# A nanobody against the thiosulfate sulfurtransferase GlpE

A phenylalanine projecting from a surface loop marked the binding site on GlpE, a thiosulfate sulfurtransferase from an unclassified Bacteroidota organism. All structures and binding effects described here came from computer prediction, not experiment.

Target sequence: MIKHLVSVLLILLTIHSASMSQESVPVAKNVNAAEFAKLIASKAGIILDVRTAPEVKKGAIANSVNIDFFADDFAAQISKLDKNKPVYVYCASGGRSGEAMEMMSKLGFKTIYNLEGGYSAWLKMHPAK

Starting nanobody: QVQLQESGGGLVQAGGSLRLSCAVSGITLPIPFMYWYRQAPGKQRELVAIISIGGIAKYADSAKGRFTISRDNTKNTVYLQMDNLKPEDTAVYYCNAENDLGSYWGQGTQVTVSS

Structure prediction before any mutation:
């Protein structure tokens, strides 16, 4: 009787610790174009293009939302996004979007993936005809 | 071939100044976005400053008020004026250029600030 009560209590404690540890860890990391394509296929979050309007006019990842990294109110616009949904961020080659990812992490976003190599790497996988 | 060459690093006493330069060759058009990064021993590479082709700059918090990024589009050159240097600014400083075709890196220049 007593031995079973102790075992159940230990199991409950380990379950709570593991669950809390996993769910509380934010994700902010660079991913390659193949992994980015797999991630955005889930449609679980927002595809964020931080390029300028002229860059976007030349082509963009389908269904992306554009917020120019150099906009005066960039941080304010980013802060309106749902911080509990994944953000899949890119720019031309990964520089601006890498800095945007760092800002979003500081703003409390839970899950951010930066496209390594940016739209340039994307186009190598999805060449325009 | 696009190439980036940093210069202007060296040893300086705390409170001193350095001016870094990065010349881009192998391309005739101005590069849309130019960056300075730095990497201290045992640390990850971090942004210092970004400048657009139009001269609009953004700075990391550690650089604000002490560092100034500028560019000369006729020479495809970016500069980093570093004032009031601190030992914490000791790092290899890297130039980076970004356009529609990709991202290009220099080899880096050492900045050492003695206390």
């Amino acid at each position: 009787m007593i031995k079973h009560l102790v075992s159940v209590l230990l199991i409950l404690l380990t379950i709570h610790s593991a669950s809390m540890s996993q769910e509380s860890v934010p994700v902010a990391k660079n991913v390659n174009a193949a992994e980015f394509a797999k991630l955005i296929a889930s449609k679980a979050g927002i595809i964020l293009d931080v390029r300028t309007a002229p860059e976007v006019k030349k082509g963009a990842i389908a269904n992306s939302v554009n917020i120019d990294f150099f906009a005066d109110d960039f941080a304010a616009q980013i802060s309106k996004l749902d911080k509990n949904k994944p953000v899949y961020v890119y720019c031309a080659s990964g520089g601006r979007s890498g800095e945007a990812m760092e800002m979003m992490s500081k703003l409390g976003f839970k899950t951010i993936y930066n496209l390594e190599g940016g739209y340039s790497a994307w186009l190598k996988m999805h060449p325009a005809k | 071939q696009v190439q980036l060459q940093e210069s202007g690093g060296g040893l300086v006493q705390a409170g001193g100044s350095l001016r870094l330069s990065c010349a881009v060759s192998g391309i005739t058009l101005p590069i849309p976005f130019m960056y300075w990064y730095r990497q201290a021993p045992g640390k990850q590479r971090e942004l210092v400053a970004i400048i657009s082709i139009g001269g609009i700059a953004k700075y990391a918090d550690s650089a604000k008020g002490r560092f100034t990024i500028s560019r000369d589009n006729t020479k495809n050159t970016v500069y980093l004026q570093m004032d009031n240097l601190k030992p914490e600014d000791t790092a290899v400083y890297y130039c980076n250029a970004e356009n529609d075709l990709g991202s290009y890196w220099g080899q880096g220049t050492q900045v050492t600030v003695s206390s």

Residues were numbered sequentially along each chain, without an antibody numbering scheme. The nanobody's CDR2 initially covered that phenylalanine, Phe70, and its neighbor Phe69, while CDR1 and CDR3 approached the target's Arg96. Each step altered the best design so far, called the template, and was compared with it.

## CDR2 and the phenylalanine pair

Step 1 put methionine in place of Phe33, aspartate in place of Gly54 and tryptophan in place of Lys58. Phe33 had rested against target Phe70 and Arg96, Gly54 had no lasting contact, and Lys58 had lain along both target phenylalanines, hydrogen-bonding to the Phe69 backbone. The calculation favored the combination, which became the template. Met33 kept the same partners and Asp54 found none. Trp58 lost the hydrogen bond but spanned target Phe69, Phe70 and Glu99, and binder Tyr35 gained a hydrogen bond to the Arg96 side chain. A broad indole plausibly suited this aromatic patch, although the step isolated no single change.

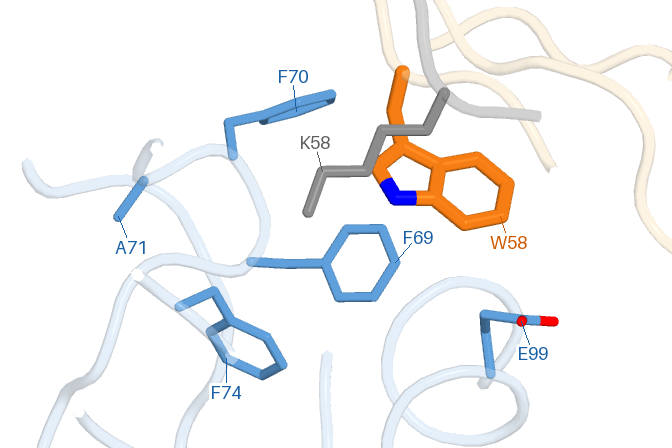
Tryptophan (new side chain, orange) in place of Lys58 (old, gray), with target residues including Phe69, Phe70 and Glu99 in blue. The close-ups each come from a single predicted structure, whose polar contacts are dashed; a bond that most other predictions lack is treated as absent in the text.

Step 2 introduced valine in place of Ile50, which had touched both target phenylalanines. This change was favored and carried forward. Val50 met only Phe70, so the shorter side chain may have eased crowding beside the bulky Trp58.

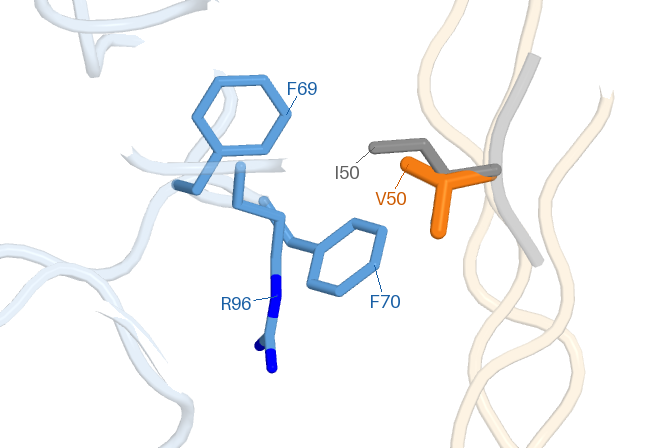
Valine in place of Ile50, near target Phe69, Phe70 and Arg96.

Step 3 returned lysine in place of Trp58, then in contact with target Phe69, Phe70, Glu99 and Met103. The calculation strongly disfavored it. Lysine recovered the bond to the Phe69 backbone but reached neither Glu99 nor Met103, suggesting that broad coverage was worth more than that bond.

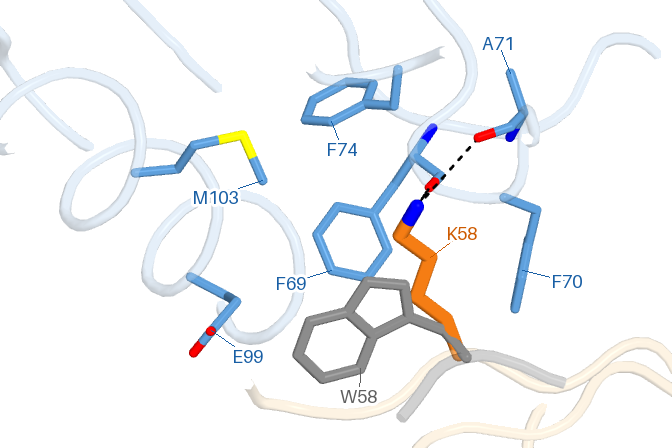
Lysine in place of Trp58, near target Phe69, Phe70, Glu99 and Met103.

Step 4 combined serine in place of Tyr35, arginine in place of Ile56 and methionine in place of Ser103. Tyr35 had lain against target Gly95 and Arg96, hydrogen-bonding to the latter; Ile56 had touched Phe70, and Ser103 had grazed target Ser93. The set was disfavored. Arg56 kept Phe70 and added a salt bridge to target Asp68, and the new methionine leaned on Ser93, but Ser35 made no stable contact. Losing the tyrosine may have outweighed those additions.

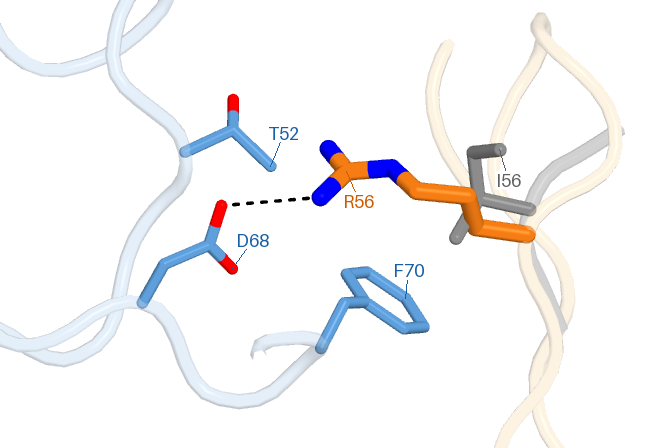
Arginine in place of Ile56, near target Thr52, Asp68 and Phe70.

## The rim and the center of the site

Step 5 placed glutamine in place of Pro32, a CDR1 residue with no persistent target contact. Strongly favored by the calculation, this variant became the template. Gln32 only brushed the target's Lys58, too little to explain the gain. Removing proline's backbone constraint may have let the loop settle differently.

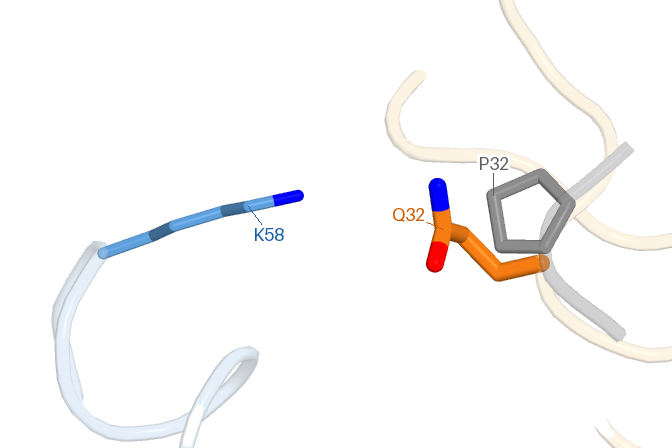
Glutamine in place of Pro32, near target Lys58.

In step 6, arginine stood in place of the binder's Asn99, a CDR3 residue in marginal contact with target Ser120. The change was heavily disfavored. Arginine made the same faint contact, leaving the penalty unexplained.

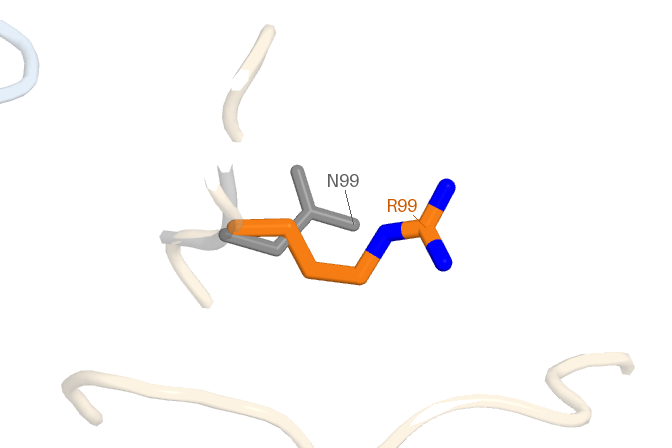
Arginine in place of Asn99, with no target residue close enough to be drawn.

Step 7 tested lysine in place of Trp58 on the updated template, where the indole covered target Phe69, Phe70 and Glu99. Again the calculation disfavored it by a wide margin. Lysine bonded to the Phe69 backbone but missed Glu99, and binder Tyr35 lost its hydrogen bond to Arg96. The tryptophan may therefore also have helped to seat neighboring residues.

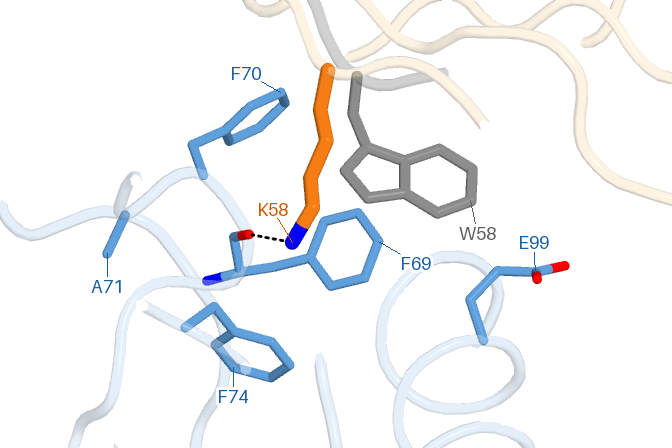
Lysine in place of Trp58, beside target Phe69, Phe70 and Glu99.

Step 8 used leucine in place of Tyr35, the partner of target Gly95 and Arg96. It was strongly disfavored. Leu35 held no steady contact, and binder Glu98 lost its contact with target Ala92 and its hydrogen bond to the Ser93 backbone. Leucine lacks tyrosine's reach and hydroxyl, so hydrophobicity alone appeared insufficient here.

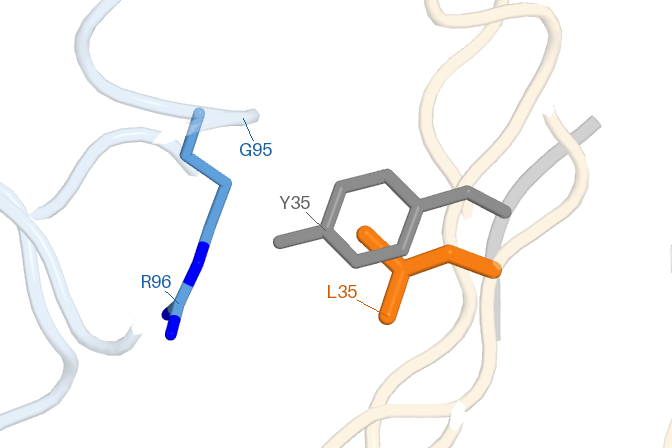
Leucine in place of Tyr35, near target Gly95 and Arg96.

Step 9 set aspartate in place of Gln32, which had skimmed the target's Lys58. The calculation disfavored this change. Despite its complementary charge, Asp32 formed no salt bridge or other lasting contact. The longer, neutral glutamine evidently offered something beyond the mere absence of proline, though the contacts did not show what.

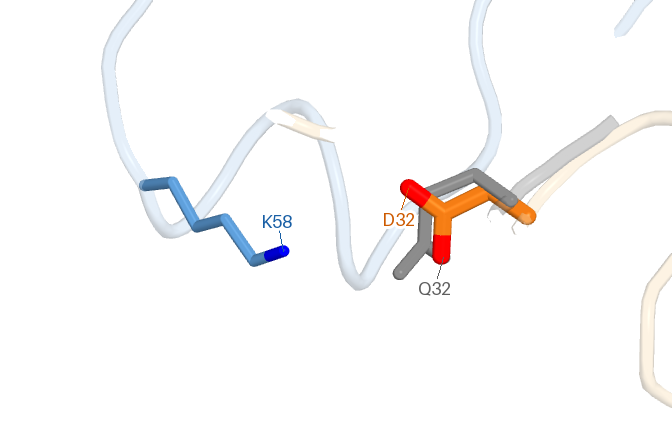
Aspartate in place of Gln32, near target Lys58.

Step 10 brought valine in place of Tyr35, proline in place of Asn99 and valine in place of Leu101. The tyrosine had engaged target Gly95 and Arg96, while Asn99 had grazed Ser120 and Leu101 had grazed Ser120 and Lys124. Together they were sharply disfavored. Val101 settled against Ser120, but Val35 and Pro99 had no stable partners, and binder Glu98 lost the same contacts as in step 8. That resemblance implicated the missing tyrosine, although proline could also have distorted CDR3.

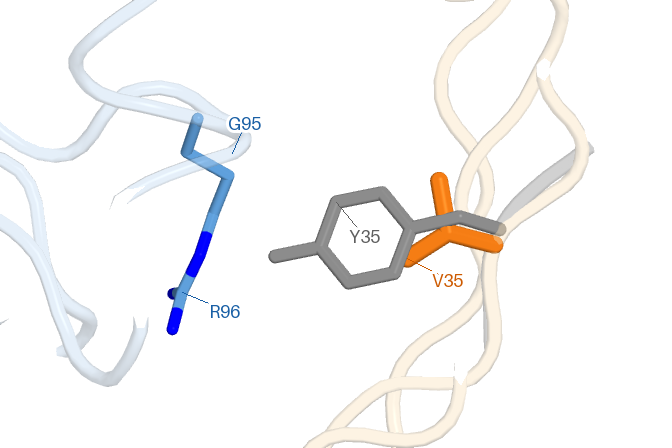
Valine in place of Tyr35, near target Gly95 and Arg96.

## Around Phe70 and Ser93

Step 11 put asparagine in place of Trp58, removing the ring that lay across target Phe69, Phe70 and Glu99. The calculation strongly disfavored the variant and could not place it reliably on the target. As with lysine, the likely cause was the loss of a large aromatic surface.

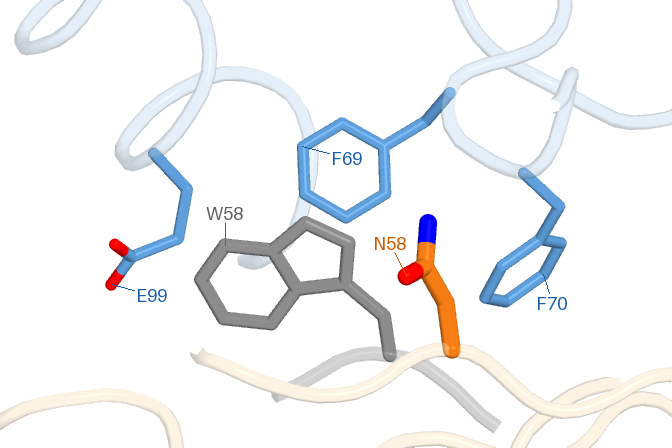
Asparagine in place of Trp58, near target Phe69, Phe70 and Glu99.

Step 12 introduced glutamate in place of the binder's Ser103, which lightly touched target Ser93. The calculation was essentially indifferent, and the template was retained. Glu103 made fuller contact with Ser93 but no salt bridge, consistent with a tolerant position at the edge of the interface.

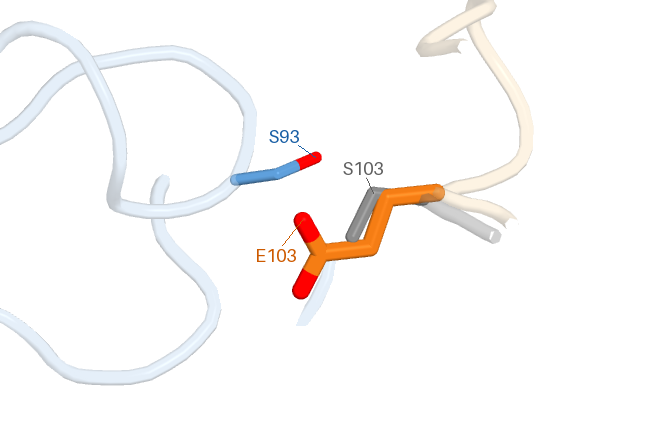
Glutamate in place of Ser103, near target Ser93.

In step 13, arginine went in place of Ser52, a CDR2 residue adjoining target Phe70. This was disfavored. Arg52 still touched Phe70, but binder Ile56 no longer did, and Glu98 lost its bond to the target's Ser93 backbone. The larger side chain probably nudged the nanobody out of position.

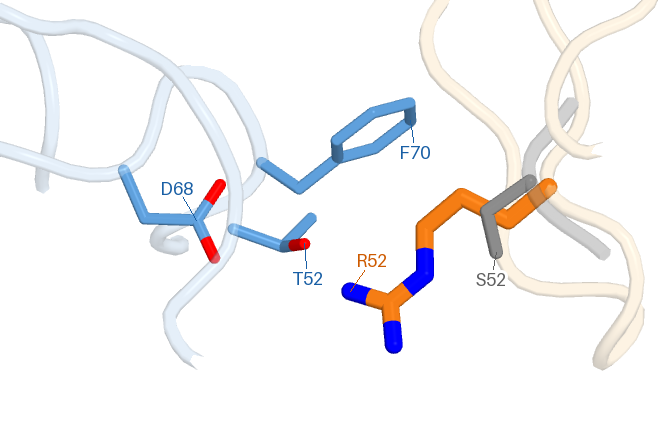
Arginine in place of Ser52, near target Thr52, Asp68 and Phe70.

## The surface between Phe70 and Arg96

Step 14 restored phenylalanine in place of Met33, isoleucine in place of Val50 and lysine in place of Trp58. All the outgoing residues had touched target Phe70, with Met33 also meeting Arg96, and Trp58 meeting Phe69 and Glu99. The calculation disfavored the reversion strongly. Phe33 kept methionine's partners, Ile50 added Phe69 and Arg96, lysine bonded to the Phe69 backbone, and binder Asp61 formed a salt bridge with target Lys106. However, Tyr35 came away from Arg96, and Glu98 from Ala92, suggesting that the added contacts did not compensate for a loosened center.

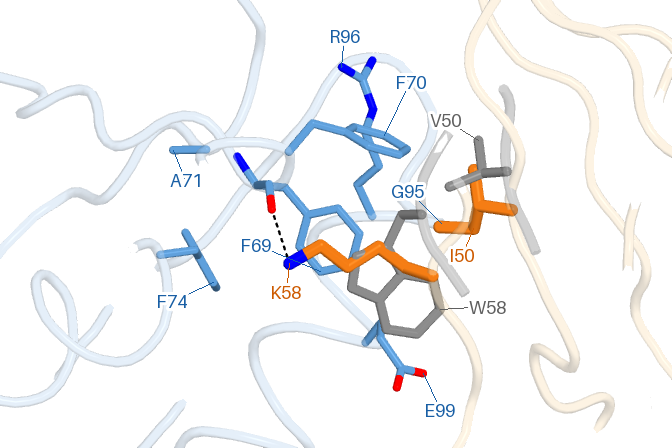
Lysine in place of Trp58 and isoleucine in place of Val50, near target Phe69, Phe70, Arg96 and Glu99.

Step 15 joined glutamate in place of Tyr35, lysine in place of Val50 and isoleucine in place of Asp100. These positions had supplied, respectively, the contacts with target Gly95 and Arg96, a contact with Phe70, and a salt bridge to target Lys58. The variant was heavily disfavored, and no dependable binding pose emerged. Burying charges and removing a salt bridge could each have been costly, but their effects could not be separated.

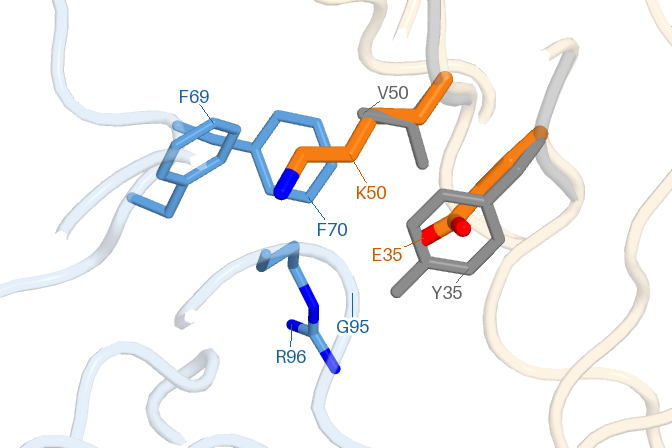
Glutamate in place of Tyr35 and lysine in place of Val50, laid onto the template's pose near target Phe69, Phe70, Gly95 and Arg96.

Step 16 examined phenylalanine in place of Met33 alone, at the position touching target Phe70 and Arg96. By a large margin, the calculation disfavored it. Phe33 kept both partners and also reached target Thr52 and Glu55, so more contact did not mean stronger predicted binding. Flexible methionine probably fitted this space better than a rigid ring.

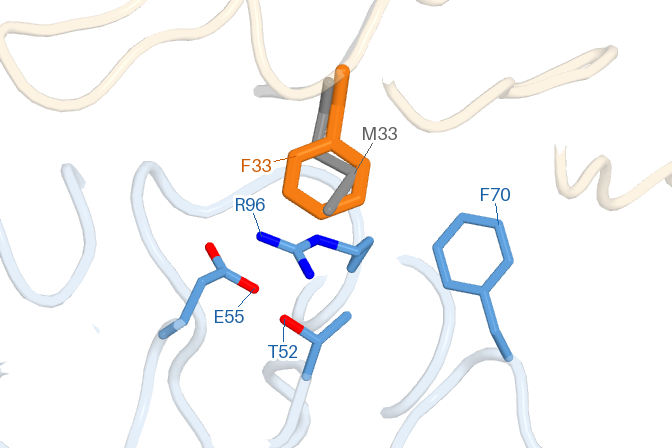
Phenylalanine in place of Met33, near target Thr52, Glu55, Phe70 and Arg96.

Step 17 put leucine in place of Ser52, next to target Phe70. It was strongly disfavored, and the model of the complex became uncertain. Since both a charged and a nonpolar replacement had fared worse than serine, limited room was the likeliest explanation.

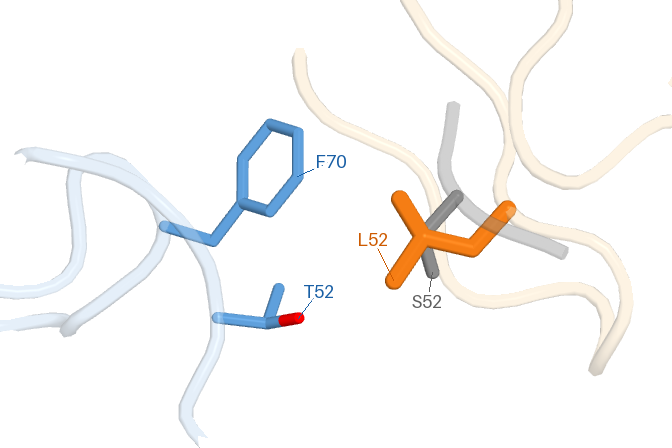
Leucine in place of Ser52, near target Thr52 and Phe70.

Step 18 combined leucine in place of Ile56, tyrosine in place of Glu98 and tyrosine in place of Leu101. Ile56 had touched target Phe70, and Leu101 had brushed Ser120 and Lys124. Glu98, though close to the like-charged target Glu55, had contacted Ala92, hydrogen-bonded to the Ser93 side chain and backbone, and formed a salt bridge with Arg96. The calculation strongly disfavored this set. Leu56 kept Phe70, Tyr101 had no lasting partner, and Tyr98 lay against Ala92 and Ser93 without the polar bonds; binder Tyr35 also lost hold of Arg96. Loss of the glutamate's network was a plausible cause, though it was not tested alone.

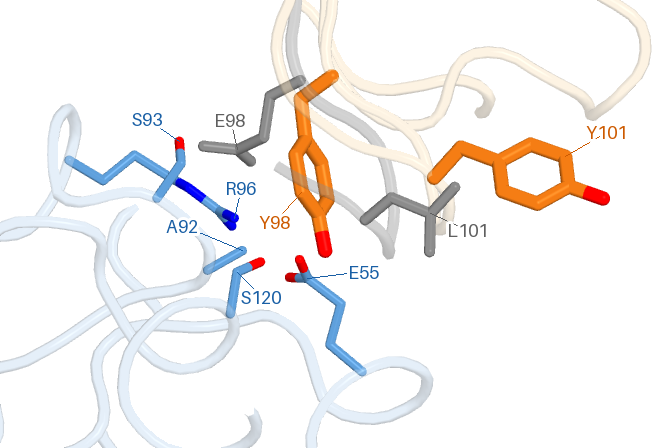
Tyrosine in place of Glu98 and of Leu101, near target Glu55, Ala92, Ser93, Arg96 and Ser120.

## The interface as a whole

The best design was the template from step 5, carrying Gln32, Met33, Val50, Asp54 and Trp58. The calculation strongly favored it over the starting nanobody and modeled its interface with confidence.

Final nanobody: QVQLQESGGGLVQAGGSLRLSCAVSGITLPIQMMYWYRQAPGKQRELVAVISIDGIAWYADSAKGRFTISRDNTKNTVYLQMDNLKPEDTAVYYCNAENDLGSYWGQGTQVTVSS

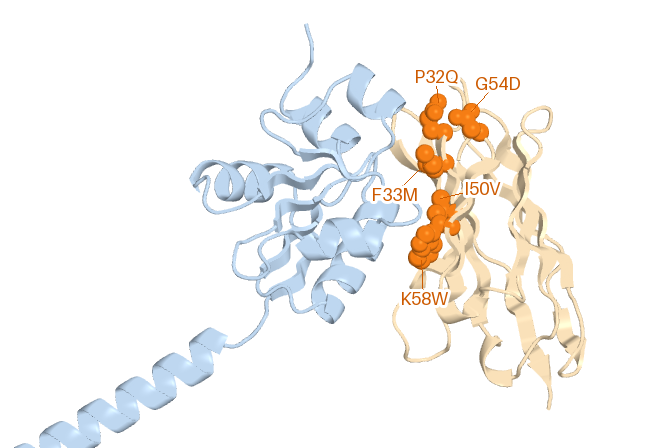
The final complex, with the target in pale blue, the binder in pale orange and side chains differing from the start as orange spheres.

The predictions favored a binder that enclosed the target's Phe70 with well-sized side chains: a broad tryptophan at binder position 58, flexible methionine at 33, compact valine at 50 and small serine at 52, with Ile56 alongside. Target Arg96 was best served by Tyr35, offering a ring and a hydrogen bond, together with Glu98, whose carboxylate also engaged Ser93. Binder Asp100 paired with target Lys58, and framework Leu47 met target Glu99, although neither was varied alone. At the rim, glutamine was preferred at binder position 32, and position 103 tolerated glutamate.

The changes to avoid, by these predictions, were removing the aromatic ring at binder position 35 or 58, adding bulk at 33, 50 or 52, and placing arginine at 99. Additional contacts or peripheral salt bridges did not rescue designs that loosened the hold on Phe70 or Arg96.